# Fitting a minibinder to a Morganellaceae GP-PDE domain-containing protein

Our target was a GP-PDE domain-containing protein from Morganellaceae, possibly just one domain of it.

Target sequence: MAIILHANNSTTIITPEFGNEFMLAELQEYVGGYIQTIDFNEPVIIDGTEYSTIVIDEDGKHKKYPINTTATQYAKNELFDDDFLVGDVIFLKDGEIS

We started from an 84-residue minibinder: MKELQMAYKALVNDGGVEPQEALALGKAYKPRVEELEAKGESLRPLIEEFLADAVSYMEREGLSQRNIDAVRRVFEEYIDENLN

The site centred on a target loop carrying Glu17, Phe18, Glu21 and Met23, and continued into a helix at Leu24, Ala25 and Glu26. The binder faced it with its first two helices.

Every structure and binding change you will meet here was computed, and none was observed experimentally. At each step, a script edited the best design so far, which I'll call the template.

## 1. Positions 5 and 20

We began with glutamine 5 to histidine and glutamine 20 to tryptophan. The binder's Gln5 had touched target Phe18 and Met23 and hydrogen-bonded to the Phe18 backbone, while Gln20 had bonded to the Ala25 backbone.

According to the prediction, the pair made the binder far worse at holding the target. No reliable pose emerged. Perhaps rings could not reproduce those bonds, though either edit could have been responsible.

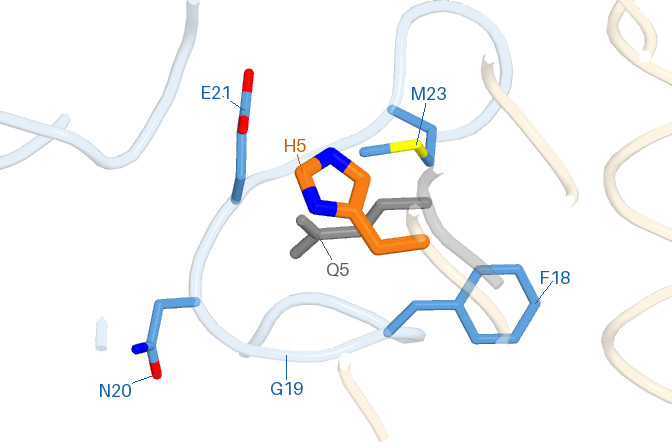
Glutamine 5 to histidine near target Phe18 and Met23, with the old side chain gray, the new one orange and target residues blue. These views use one predicted model apiece and draw its polar contacts as dashes; the text goes by what most predictions agree on, which may be fewer bonds.

## 2. Positions 19 and 27

Next came proline 19 to methionine and lysine 27 to tryptophan, both in the second helix. Pro19 had rested on target Ala25, and Lys27 on Glu17 and Phe18.

Were the binder to take on both, the predicted result would be a large loss of binding. The model could not place it confidently, and added bulk at either position may have interfered.

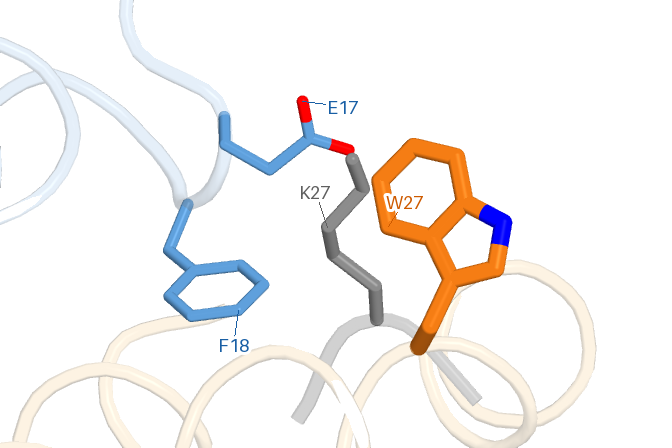
Lysine 27 to tryptophan, overlaid on the earlier pose beside target Glu17 and Phe18.

## 3. Positions 4 and 30

This step paired leucine 4 to phenylalanine with lysine 30 to glutamate. Leu4 had leaned on target Phe18, while Lys30 had held Glu17 through a salt bridge and a backbone hydrogen bond.

Introducing these edits sharply lowered the predicted affinity. The pose became uncertain. Glutamate would plausibly repel Glu17, but the phenylalanine may also have contributed.

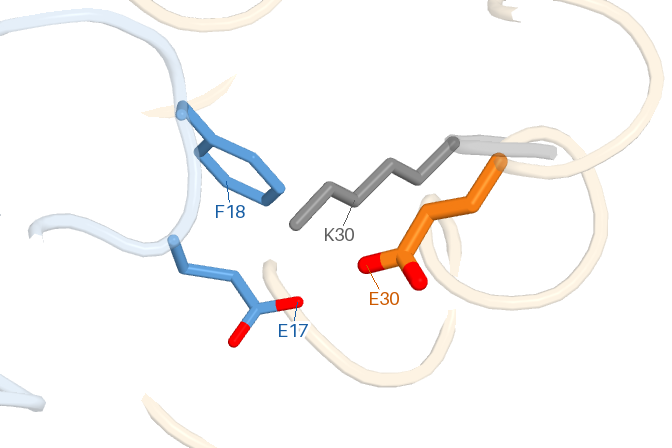
Lysine 30 to glutamate, superposed on the earlier pose near target Glu17 and Phe18.

## 4. Position 8

Now consider tyrosine 8 to histidine, in the first helix. Tyr8 had lain against target Met23 and Ala25, hydrogen-bonding to the Ala25 backbone.

Computed scoring placed this edit above the template, so it was carried forward. His8 touched only Met23, and the binder's Lys9 lost its own Met23 contact. Those losses do not explain a gain, although a smaller side chain may have seated more easily.

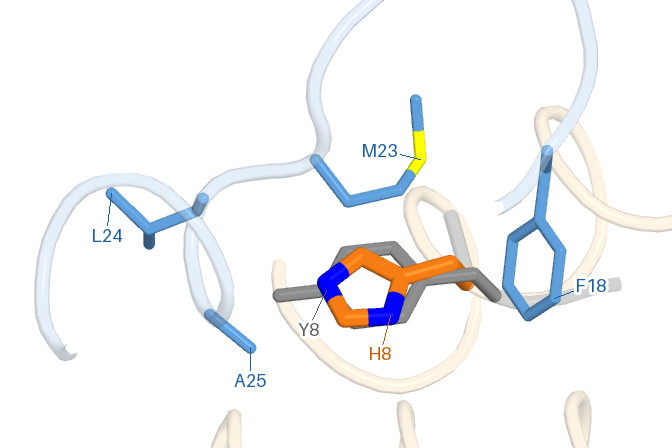
Tyrosine 8 to histidine beside target Met23 and Ala25.

## 5. Positions 5 and 9

We then had glutamine 5 to lysine with lysine 9 to arginine. In this template, Gln5 also hydrogen-bonded to target Asn20, while Lys9 paired with Glu21 and bonded to Ser98.

One would expect this variant to bind much more weakly than the template. Lys5 touched Phe18, Glu21 and Met23 and still bonded to Asn20, but lost the Phe18 backbone bond. Arg9 kept the salt bridge without reaching Ser98. Either missing bond might have mattered.

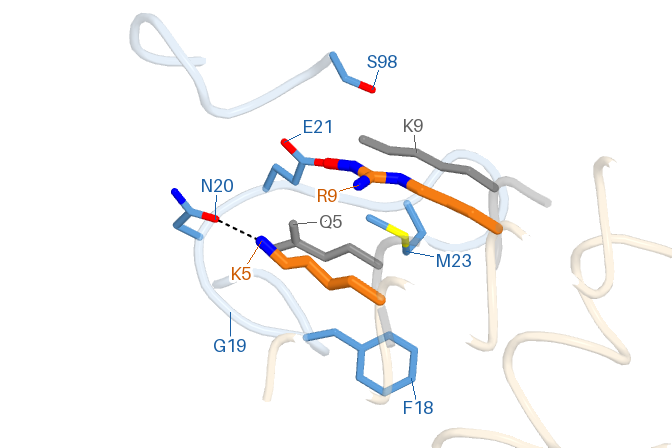
Glutamine 5 to lysine and lysine 9 to arginine around target Phe18, Glu21 and Ser98.

## 6. Positions 8 and 9

Here the edits were histidine 8 to asparagine and, again, lysine 9 to arginine. His8 had touched target Met23, and Lys9 had engaged Glu21 and Ser98.

The prediction made this binder far better at holding the target, and it became the template. Asn8 and Arg9 preserved those contacts. Elsewhere, binder Gln5 gained packing against Glu21 and Leu23 against target Met23, while Gln20 lost its Ala25 bond.

Shrinking position 8 again may have let its neighbours settle closer, though I cannot divide the credit with arginine. The result also cast suspicion on Lys5 in step 5.

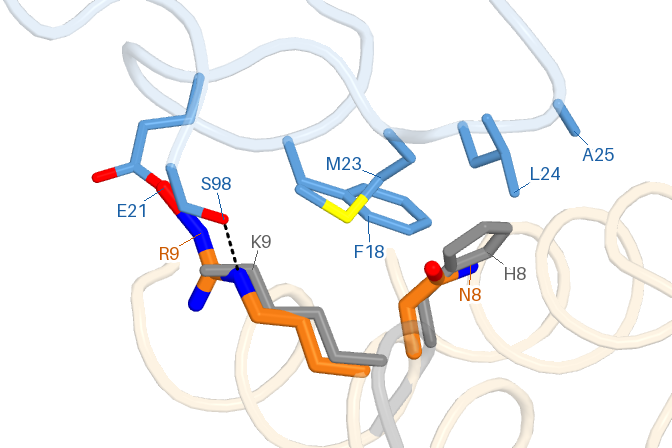
Histidine 8 to asparagine and lysine 9 to arginine near target Glu21, Met23 and Ser98.

## 7. Positions 4 and 23

Leucine 4 to phenylalanine returned, now with leucine 23 to glycine. Leu4 had contacted target Phe18, and Leu23 had spanned Glu17, Phe18, Met23, Ala25 and Glu26.

With both, the modelled result would be a severe loss of binding. There was no trustworthy pose. Glycine presumably removed central packing and loosened the helix, but its effect was not isolated.

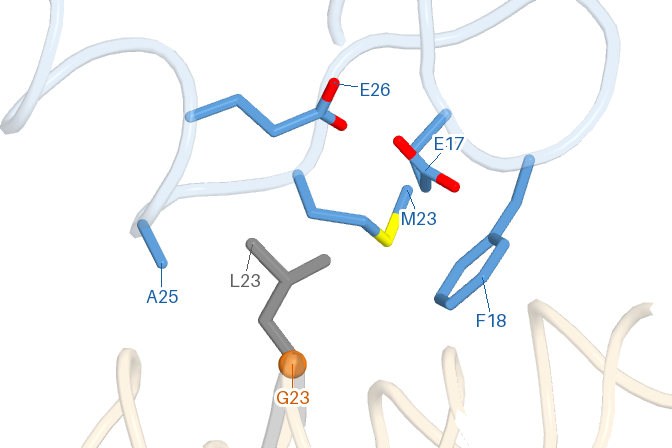
Leucine 23 to glycine, laid onto the earlier pose by target Phe18, Met23 and Ala25.

## 8. Positions 5 and 23

This step combined glutamine 5 to glutamate with leucine 23 to tyrosine. Gln5 had bonded to target Phe18 and Asn20, while Leu23 had bridged the target's loop and helix.

Introducing them greatly reduced the computed affinity. Tyr23 touched the same residues as leucine. Glu5 traded the Phe18 backbone bond for backbone bonds to Asn20 and Glu21, and binder Lys30 came off Phe18. Glu5 also sat near Glu21's negative charge, so repulsion was a plausible contributor.

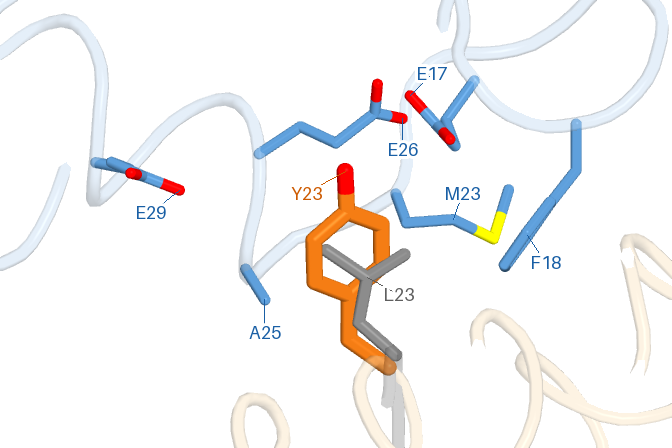
Leucine 23 to tyrosine among target Glu17, Phe18, Met23, Ala25 and Glu26.

## 9. Position 19

Proline 19 to glutamate came alone. Pro19 had nestled against target Leu24 and Ala25.

Scoring put its predicted binding far below the template's. The binder's placement was unresolved. This nonpolar patch probably preferred a compact, uncharged ring, which would also fit the methionine result.

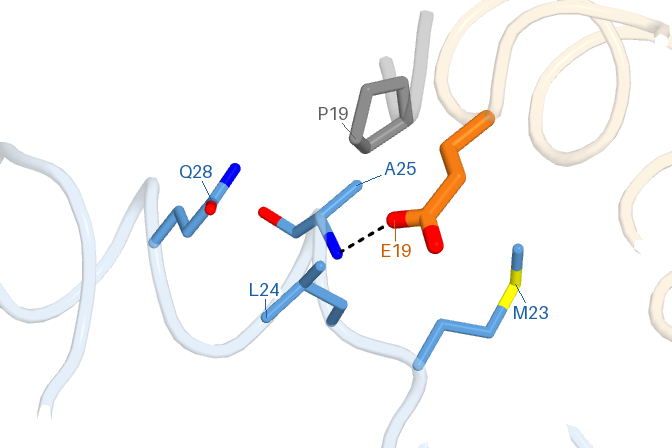
Proline 19 to glutamate beside target Leu24 and Ala25.

## 10. Position 27

Then came lysine 27 to glutamate. Lys27 had stretched along target Glu17 and Phe18.

We would expect this variant to bind far more weakly. No dependable pose was found. Although lysine had formed no salt bridge, its long, positively tipped chain likely suited an aromatic ring beside an acid.

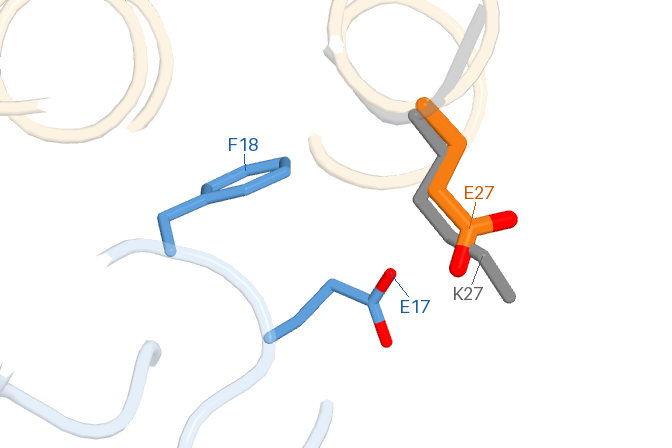
Lysine 27 to glutamate, overlaid on the earlier pose at target Glu17 and Phe18.

## 11. Positions 5 and 23

Glutamine 5 to glutamate reappeared with leucine 23 to isoleucine. Both original residues had touched target Phe18 and Met23.

According to the model, the pair left the binder much worse at holding the target. It yielded no convincing pose. Glutamate was a suspect shared with step 8, though isoleucine's branching could also have spoiled the fit.

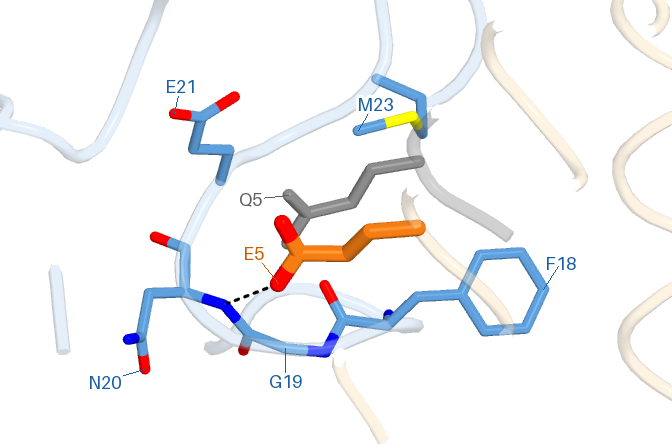
Glutamine 5 to glutamate near target Phe18, Asn20 and Glu21.

## 12. Positions 19 and 27

Next were proline 19 to tyrosine and lysine 27 to histidine. Pro19 had covered target Leu24 and Ala25, and Lys27 had met Glu17 and Phe18.

Were the binder to adopt these, a large loss of binding would be expected. It moved to a different pose, with Tyr19 against target Ile38, Leu79 and Phe80, bonding to Asp83 and the Phe80 backbone. His27 made no lasting contact. The new contacts apparently could not replace the original fit.

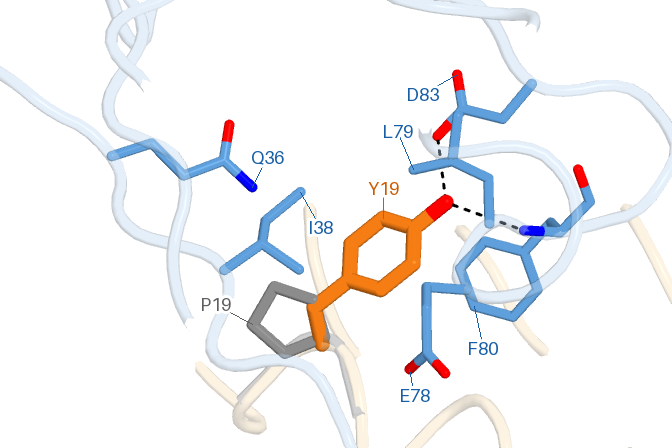
Proline 19 to tyrosine near target Ile38, Leu79, Phe80 and Asp83, with the old binder laid onto the new pose.

## 13. Position 26

Consider glycine 26 to phenylalanine, in the second helix. Gly26 had only grazed target Phe18.

Introducing the ring steeply lowered the predicted affinity. The model settled on no clear pose. I would infer that glycine had been leaving room for Phe18.

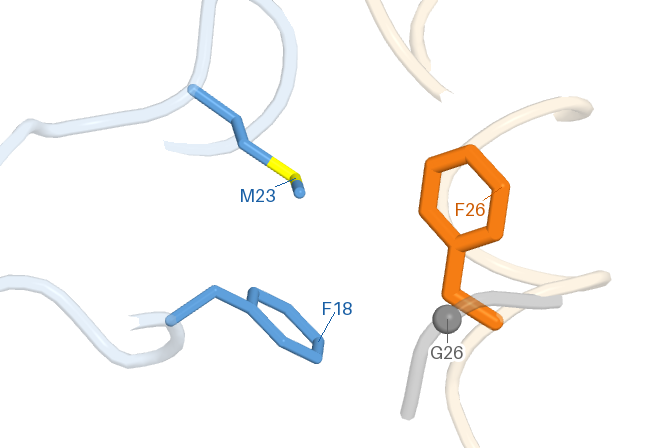
Glycine 26 to phenylalanine beside target Phe18 and Met23.

## 14. Position 4

Leucine 4 to tyrosine altered another residue that had pressed against target Phe18.

Computed scoring placed it far below the template. The pose was again doubtful. Together with both phenylalanine variants, this suggested that an aromatic ring fitted poorly here.

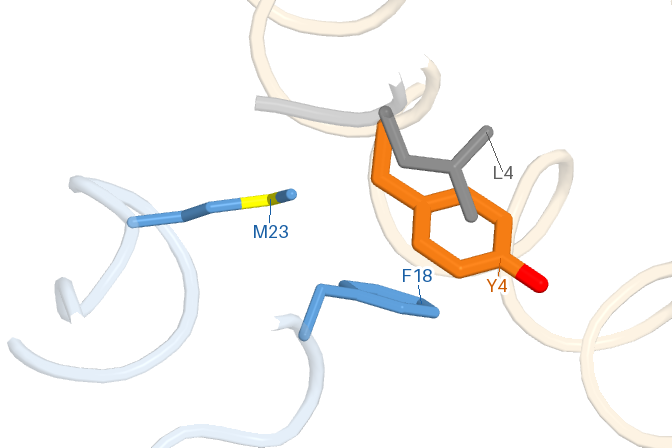
Leucine 4 to tyrosine near target Phe18 and Met23.

## 15. Positions 24 and 56

This step brought alanine 24 to glutamate and serine 56 to glutamate, in the second and third helices. Neither residue had consistently touched the target.

One would expect this variant to bind about as tightly as the template, which was retained. Neither glutamate made steady contact, probably explaining the tolerance, although binder Arg9 lost its bond to target Ser98.

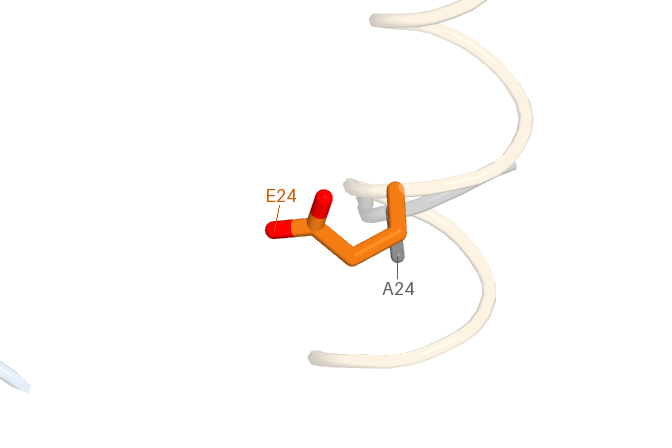
Alanine 24 to glutamate, with no target residue close enough to draw.

## 16. Position 27

Lysine 27 to glycine removed the side chain that had packed along target Glu17 and Phe18.

By the prediction, the binder became far worse at holding the target. Gly27 scarcely brushed those residues, while Gln5 lost contact with Glu21 and Arg9 with Ser98. Since no opposing charge was added, lysine itself seemed valuable, whether for packing, charge or helix stability.

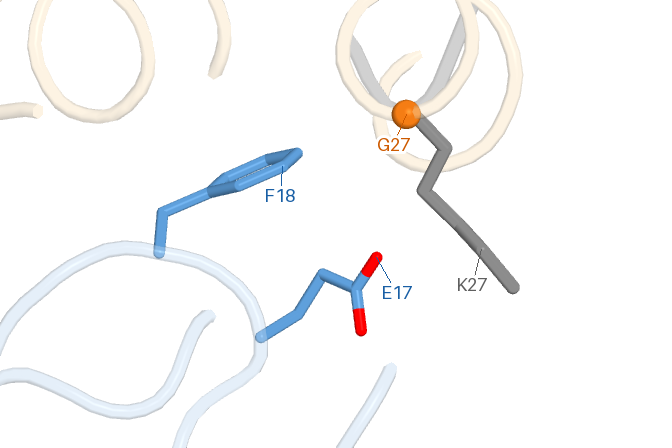
Lysine 27 to glycine beside target Glu17 and Phe18.

## What the predictions favored

The best design came from step 6, carrying tyrosine 8 to asparagine and lysine 9 to arginine. It had a confidently modelled interface and far better predicted binding than the start.

Final sequence: MKELQMANRALVNDGGVEPQEALALGKAYKPRVEELEAKGESLRPLIEEFLADAVSYMEREGLSQRNIDAVRRVFEEYIDENLN

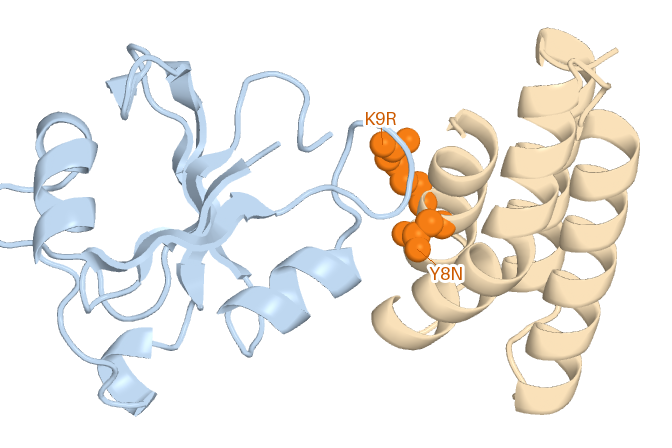
The final complex, with the target pale blue, the binder pale orange and side chains changed from the start as orange spheres.

So what did this target want? The predictions favored surrounding its Phe18 with nonaromatic binder residues: leucines at 4 and 23, a long lysine at 27, and glycine leaving space at 26. They favored a small polar residue at 8 beside target Met23, and compact Pro19 against Leu24 and Ala25.

The preferred design also kept neutral Gln5 bonded to the target's loop, with positive Arg9 facing Glu21 and Lys30 facing Glu17. The individual roles of positions 5, 9, 23 and 30 remained less certain, since they only changed in pairs.

The predictions argued against rings at 4 and 26, stripping the side chain from 27, and placing acids at the interface, most clearly at 19 and 27. Added acids were tolerated only at positions that made no steady contact with the target.